# Fitting a helical minibinder to a pRiA4b Orf3-like domain

How can a small helical protein cover nonpolar side chains while also accommodating the charges and exposed backbone around them? That is the problem posed by this site on the plasmid pRiA4b Orf3-like domain-containing protein from Pseudomonadota, where leucine, isoleucine and alanine lie among polar groups that are costly to bury without a partner.

Target sequence: MADAARIYRLHIVVAEIAPPIWREIELRSDMTLTGLHGVIQALMGWHDYHLWAFWHDSQRFEPADLEEGGKSDPGTDPAVLTLGELLQKPRATLRYNYDFGDDWWLEITLISVGDSQPKLRYPRCLAGERAGPPEDCGGLPGFEELLAARTNPRSKHVKELLAWAGPDWNPEKFDLTLTNKILAALPVPRQLH

Starting binder sequence: MRRRLTEQEVENVLRIARELVRKYRETGEAHYLLKFLLHVQKEGPYANPEGYRELMELVEEVD

Predicted structure:
């Protein structure tokens, strides 16, 4: 039987970085925003250590903080809202903010809508370039410092910074295979009846 | 911030990775596979070359 769920192809790019750090992915339209957050964490190699929010048409979607007396609002709750409810047509956009201190912004664009293919698993990453900025690297300024360090590693400070990033860290390498294995293992929250 | 792992820390990373793979093989439960893959993603860049190679060999062995 044909699966009625739609497949969204998304382009995701880290704002204000050149050359771009980007991913192109496919996922089900009934994935929640919280599910997409988990996908983005895997795509960028982030560890979910920080607060996050989505933005669409000037509206913010962030997890409720029930321990602080916050209230769940179904109209803005990322655990309930799906991509299909927010993004209807190609060129529709969504923004994602992770780590309000480092202030990473991702621009997400719906590229196409299609049907699921029975032999493919979703979500899946089709392509991407460059590694995501390392967790807690200090936002754009810290990331730019890391990049400069790799091209001219002559000072003790630069050597210490490179050691912090890891000896195998390479800003030009995106591991598509490992990323797709992680995506295939993710729990995929969907809207429940 | 993370630094290169000591040899002792690499051995612990490998021990955890092997245990997670073993539990996944025994149970088929996706959360063990996910924990393993996230463990590799997080710790792999800080491992020594031999440790990293073993982690990636384990990745190839799982589905």
């Amino acid at each position: 039987m044909a699966d009625a769920a739609r497949i969204y192809r998304l382009h995701i790019v880290v704002a204000e970085i050149a050359p771009p750090i980007w991913r192109e992915i496919e996922l089900r339209s009934d994935m929640t925003l919280t599910g997409l957050h988990g996908v983005i964490q895997a795509l960028m190699g982030w560890h979910d250590y920080h607060l996050w929010a989505f933005w669409h048409d000037s509206q913010r979607f962030e997890p409720a903080d029930l321990e602080e007396g916050g209230k769940s609002d179904p109209g803005t709750d990322p655990a309930v809202l799906t991509l299909g409810e927010l993004l209807q047509k190609p060129r529709a956009t969504l923004r994602y903010n992770y780590d309000f201190g480092d202030d990473w912004w991702l621009e997400i664009t719906l590229i196409s809508v299609g049907d699921s293919q029975p032999k493919l698993r979703y979500p899946r990453c089709l392509a991407g370039e460059r590694a995501g900025p390392p967790e807690d690297c200090g936002g754009l300024p810290g990331f730019e410092e890391l990049l400069a360090a790799r091209t001219n590693p002559r000072s003790k400070h630069v050597k210490e910074l490179l050691a912090w990033a890891g000896p195998d860290w390479n800003p030009e390498k995106f591991d598509l295979t490992l990323t797709n294995k992680i995506l295939a293992a993710l729990p995929v929250p969907r809207q429940l009846h | 911030m993370r630094r290169r792992l000591t040899e002792q820390e690499v051995e612990n990373v490998l021990r955890i990775a092997r245990e997670l793979v073993r539990k996944y093989r025994e149970t088929g439960e996706a959360h063990y596979l996910l924990k393993f893959l996230l463990h590799v993603q997080k710790e792999g860049p800080y491992a020594n070359p031999e440790g990293y190679r073993e982690l990636m060999e384990l990745v190839e062995e799982v589905d």

All structures here are computed rather than measured, so every effect on binding is a prediction. Each variant is made from the incumbent, the best design so far, and compared with it. Edits always refer to the binder, and target residues are labelled as such.

At the start, the binder's second helix lays L33, L34, L37 and L38 against a target patch formed by K181, I182, A185 and L186. Binder Q41 and K42 add hydrogen bonds, V59 reaches in from the third helix, and the N-terminal loop lies near target W164.

## The second helix and its neighbours

What does A30E, early in the second helix, do?

Result: Predicted binding is essentially unchanged, and the starting design stays. Neither alanine nor glutamate makes a lasting contact with the target, so the added negative charge appears to have little to act on.

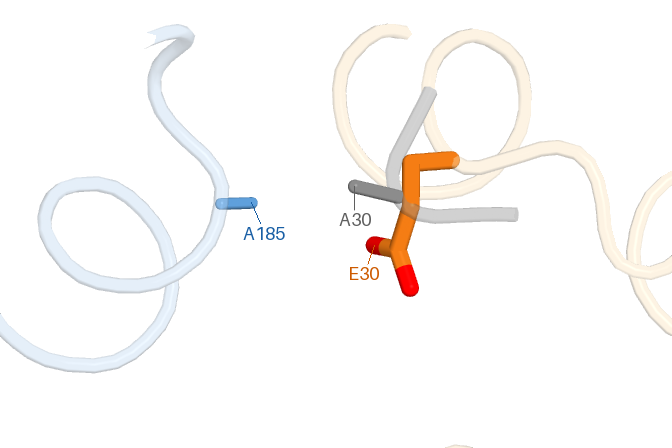
A30E near target A185, with the old side chain in gray, the new one in orange and the target in blue. In every panel, a dashed line is a polar contact in that particular model; the description keeps to bonds found in a majority of the models.

How does L37V+Y52H, spanning the second and third helices, fare?

Result: The variant scores far below the incumbent. L37 rests against target K181 and I182, while Y52 only grazes target D168; after the edits, the binder cannot be placed reliably. Valine is shorter than leucine and less suited to a helix, which could undermine the packing, but the histidine may also contribute.

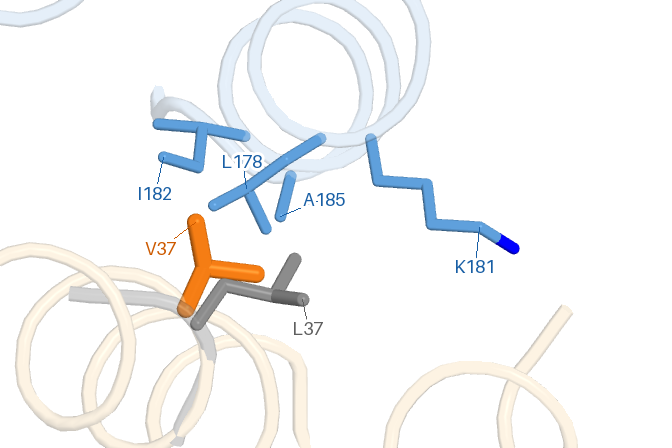
L37V, with the variant laid onto the earlier pose, beside target L178, K181, I182 and A185.

## The binder's loops

What follows from R2I in the N-terminal loop?

Result: The modelled interface improves, and this variant becomes the incumbent. Arginine only brushes target A163, W164 and A165, whereas isoleucine settles against target P134 and L146, plausibly a better match between nonpolar surfaces. The binder shifts, and its P45 gains a backbone hydrogen bond to target W169. In exchange, binder M1, R4 and Y46 lose their packing on target W164, P167 and A165, respectively.

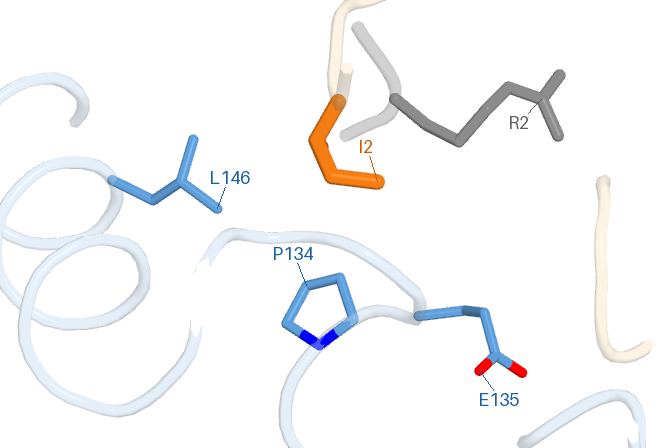
R2I, with the old binder laid onto the new pose, beside target P134, E135 and L146.

What about A47L, in the loop after the second helix?

Result: It ranks lower and is dropped. Alanine lightly touches target W169, and leucine has an equally faint contact with target D168. As the pose shifts, binder V40 meets target L178, but P45 loses its hydrogen bond to target W169. The larger side chain seems to find no nonpolar surface to cover.

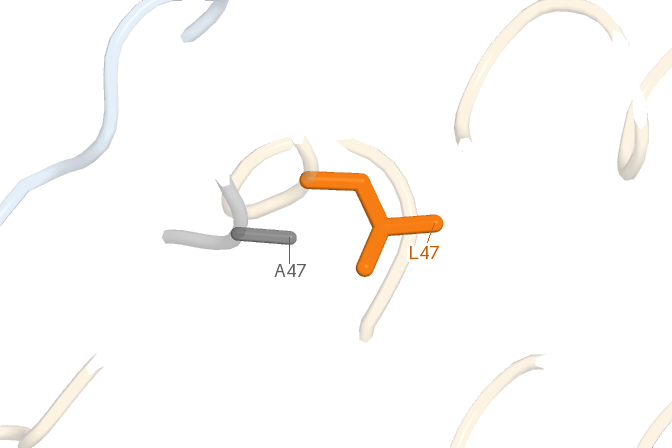
A47L, with no target residue close enough to be drawn.

## Polar and charged positions around the interface

How does E60D, in the third helix, compare?

Result: Predicted binding is reduced, so E60 stays. Glutamate has no persistent partner, and the shorter aspartate, with the same charge, just reaches target K181. These contacts do not explain the decline.

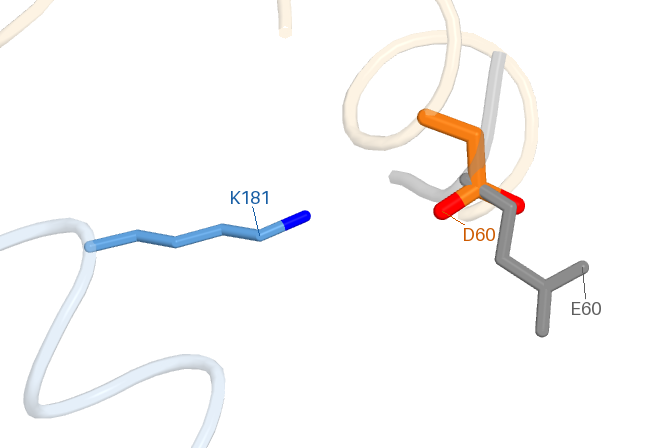
E60D beside target K181.

What happens with Q41E in the second helix?

Result: This edit is predicted to diminish binding sharply. Q41 hydrogen-bonds to the backbone of target A42 and fits against target G45, L178 and I182, while the variant has no dependable pose. Glutamate has nearly the same shape but lacks the amide's hydrogen-bond donor. It probably cannot satisfy the backbone partner, and it brings a charge into largely nonpolar surroundings.

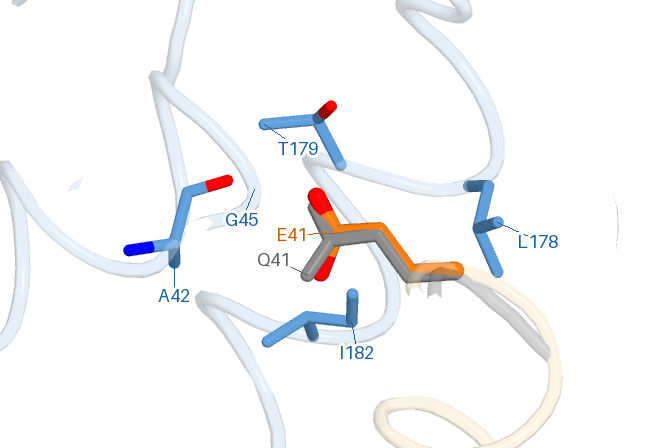
Q41E, with the variant laid onto the earlier pose, among target A42, G45, L178 and I182.

Where does A30K+K35E, both in the second helix, rank?

Result: It scores above the incumbent, and both edits are carried forward with R2I. Unlike alanine, K30 approaches target R121, a like charge that would ordinarily repel it. Position 35 has no stable target contact before or after. The pose shifts so that binder R4 meets target P167 and Y52 hydrogen-bonds to target K173, while I2 leaves target L146 and P45 loses its bond to target W169. The edited residues' own contacts do not account for the gain, and neither edit can be credited alone.

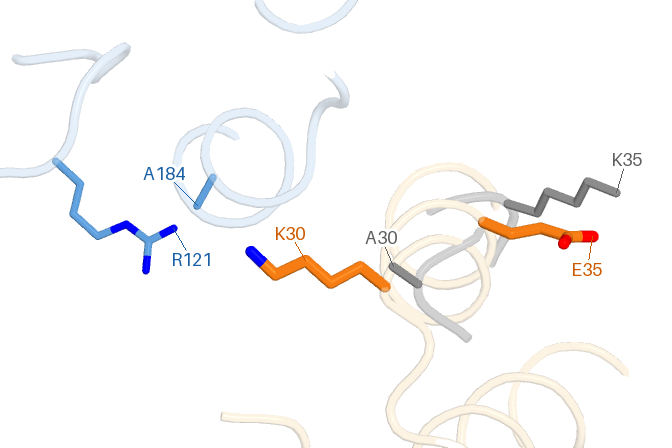
A30K+K35E with target R121 and A184.

What is the effect of N48I, in the loop before the third helix?

Result: The modelled interface deteriorates, and N48 is retained. Asparagine skims target D168, and isoleucine skims target P167 as well. Binder P45 and Y52 gain packing on target W169 and D168, respectively, but R4 loses target P167. Asparagine often supports turns and helix starts, so isoleucine may suit this loop less well.

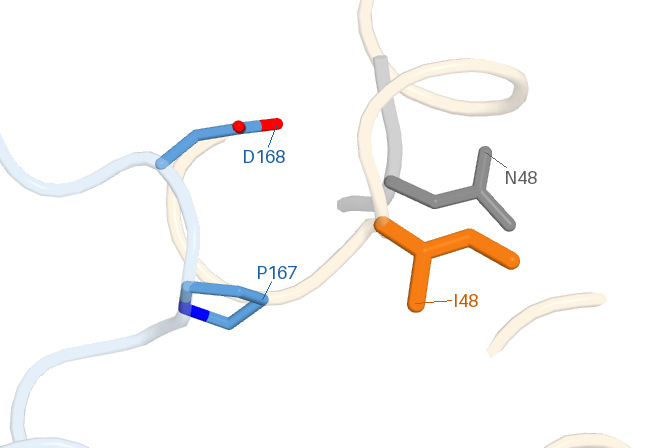
N48I beside target P167 and D168.

How does K42Y+A47K, in the second helix and the following loop, turn out?

Result: Predicted binding is greatly reduced. K42 lies along target H47 and hydrogen-bonds to target Y49, whereas binder A47 hardly meets target D168. The variant's placement is too uncertain to assign contacts. Replacing a flexible amine with a rigid ring at position 42 is a plausible cause, although the new lysine is not tested separately.

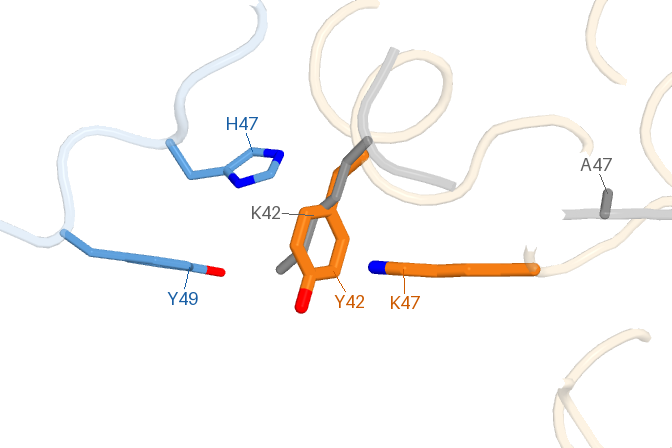
K42Y+A47K with target H47 and Y49.

## In and around the nonpolar face

What does V59Y do in the third helix?

Result: The variant ranks much lower. Both valine and tyrosine lean on target L178 and K181, but the backbone hydrogen bond from position 59 to target K181 disappears, as does the bond from binder Y52 to target K173. The bulky ring may keep the third helix from sitting where those bonds can form.

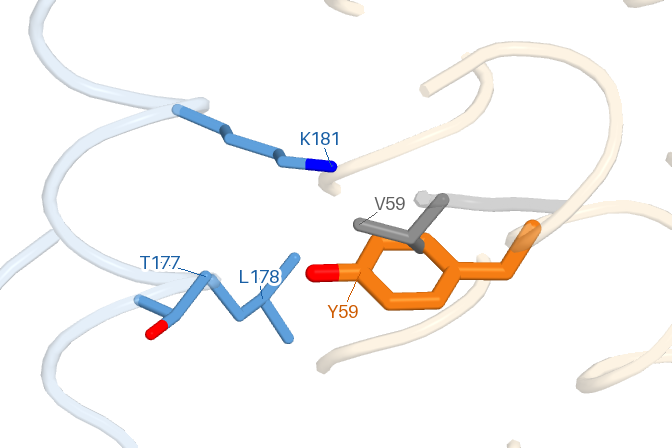
V59Y beside target T177, L178 and K181.

And H39L, in the second helix?

Result: It is predicted to boost binding and joins the incumbent. Neither histidine nor leucine holds a contact with the target, so the interface offers no direct explanation. Leucine favours helices and might steady the one that carries most of the binding face.

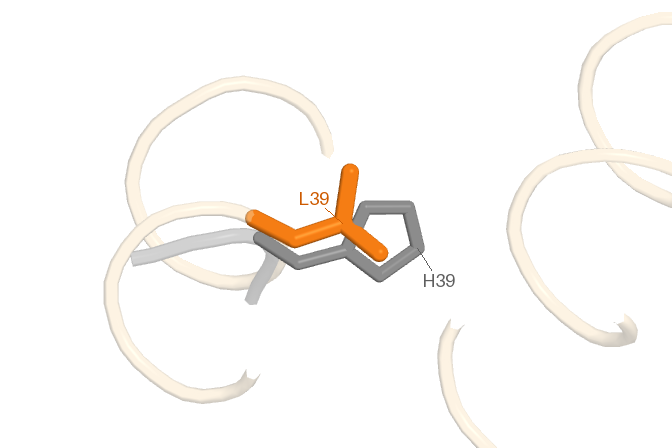
H39L, with no target residue near enough to be shown.

What comes of L38R+V59K, in the second and third helices?

Result: The pair scores far below the incumbent. L38 covers target I182, and V59 engages target L178 and K181; with both replaced, no convincing pose emerges. Placing positive charges against nonpolar side chains and near a target lysine is likely to be costly, though each edit's share is unknown.

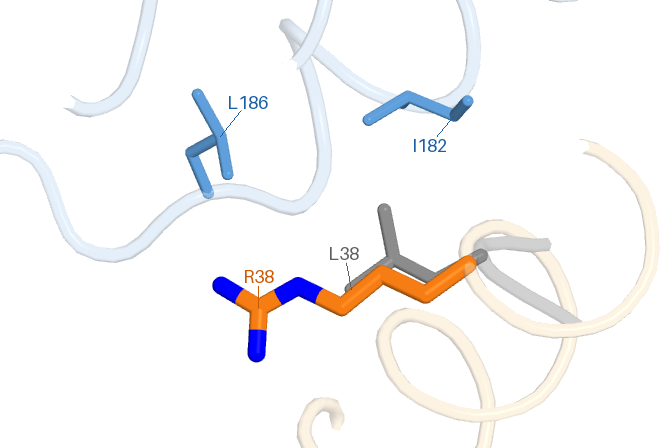
L38R, with the variant laid onto the earlier pose, beside target I182 and L186.

How does L33Y+V59E, in the same helices, compare?

Result: The modelled interface deteriorates severely. L33 sits against target A185, but tyrosine only grazes that residue and target K181. E59 forms a salt bridge with target K181 in place of valine's packing and backbone hydrogen bond. Binder R3 also loses a backbone bond to target W164, and R4 loses contact with target G166. The salt bridge apparently cannot offset the combined losses.

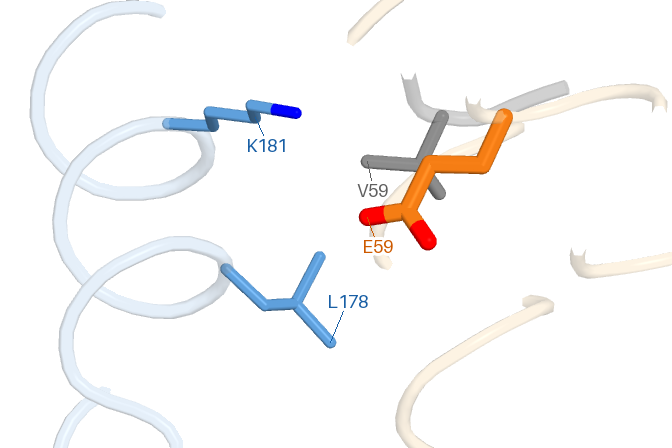
V59E beside target L178 and K181.

What does E60D do in the present incumbent?

Result: This time it ranks about level and is not adopted. Again, glutamate has no regular contact and aspartate barely reaches target K181. The contacts do not show why the outcome differs, but in neither background does the shorter acid help.

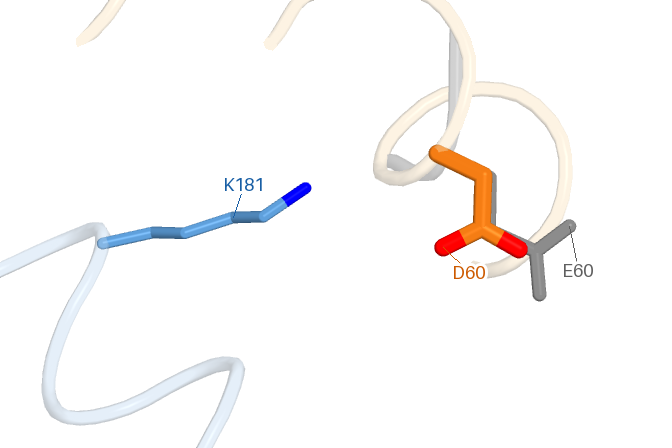
E60D with target K181.

Where does L34Y, in the second helix, land?

Result: It ranks far lower. Leucine contacts target A185 and L186, and tyrosine extends that reach to target I182 and P187. However, binder L38 loses its packing on target I182, and K30 moves away from target R121. The ring may crowd out its neighbour, so touching more of the target need not mean fitting it better.

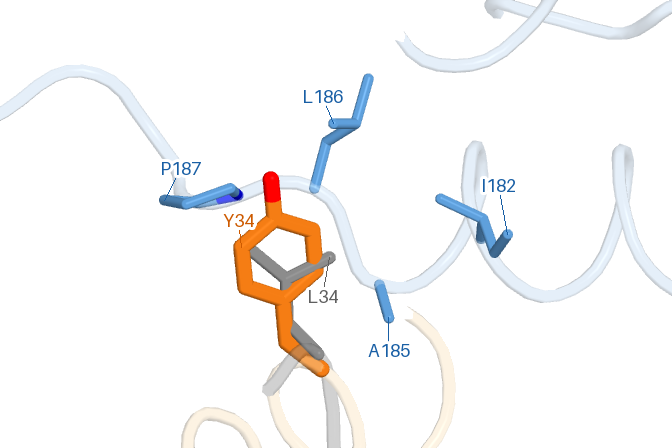
L34Y among target I182, A185, L186 and P187.

## Polar side chains along the second helix

What is the outcome of K30R+E35K?

Result: Predicted binding is strongly reduced. R30, like lysine, remains near the positive target R121, and the restored K35, like glutamate, has no settled target contact. Binder I2 gains packing on target P134, but target W164 loses its backbone hydrogen bonds with binder M1 and R4 and its packing with R3. The loosened N-terminal loop may explain the drop, though how either edit causes it is unclear.

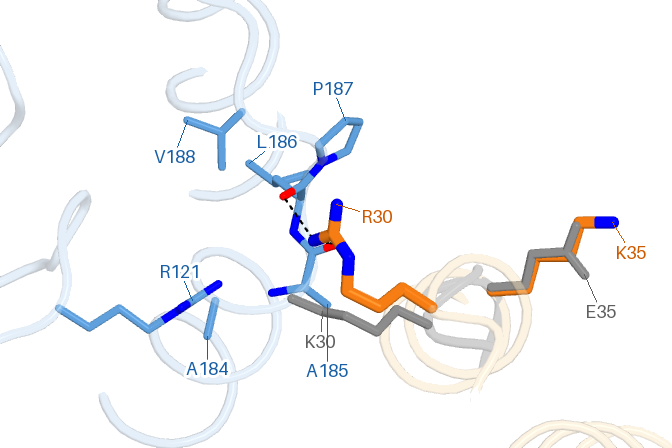
K30R+E35K with target R121 and the stretch from A184 to V188.

How does Q41Y+Y46I fare?

Result: It scores far below the incumbent. Q41 bonds to the backbone of target A42 beside target G45 and I182, while Y46 rests on target A165 and W169. The variant yields no trustworthy pose. Tyrosine may be too large for the glutamine's space, and isoleucine lacks the broad ring of Y46; either or both could be responsible.

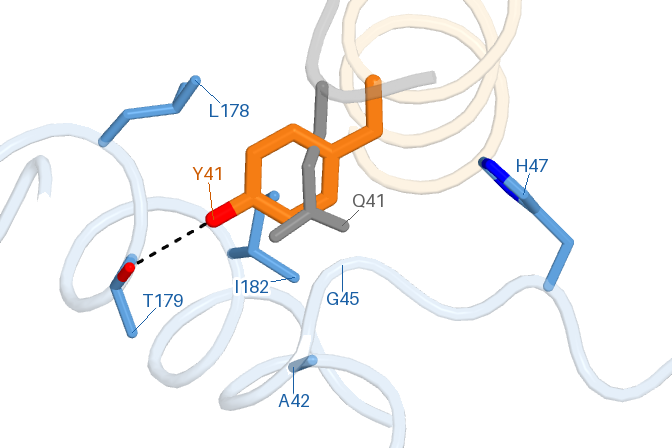
Q41Y with target A42, G45, H47, L178 and I182.

## What this target wants from a binder

The best design carries R2I+A30K+K35E+H39L. It ranks far higher than the start, and its interface is predicted with confidence.

Final binder sequence: MIRRLTEQEVENVLRIARELVRKYRETGEKHYLLEFLLLVQKEGPYANPEGYRELMELVEEVD

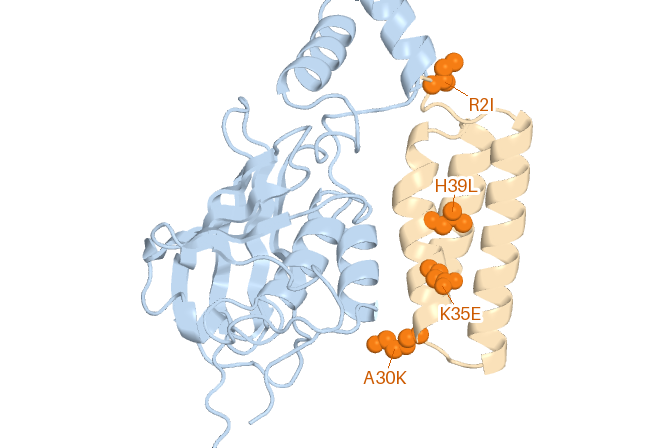
The whole final complex, with the target in pale blue, the binder in pale orange and the side chains that differ from the start as orange spheres.

The predictions favour an aliphatic face, made of binder L33, L34, L37, L38 and V59, against target L178, K181, I182, A185 and L186. Beside it, they favour a neutral amide at binder position 41 for the backbone of target A42. The best model also keeps a lysine at 42 for target H47 and Y49 and an aromatic ring at 46 for target A165 and W169, although these positions, like 33, 37 and 38, are changed only in paired edits.

The binder's N-terminal loop holds target W164 through backbone hydrogen bonds from M1, R3 and R4. Isoleucine is preferred to arginine at position 2 when introduced, even though its packing does not persist in the final model. L39 and the combination of K30 with E35 are also favoured, probably for indirect reasons.

The predictions argue against tyrosine at binder positions 34 and 59, glutamate at 41, and larger nonpolar side chains at loop positions 47 and 48. Paired edits also caution against shortening L37 or putting charges on the aliphatic face, even where a salt bridge can form.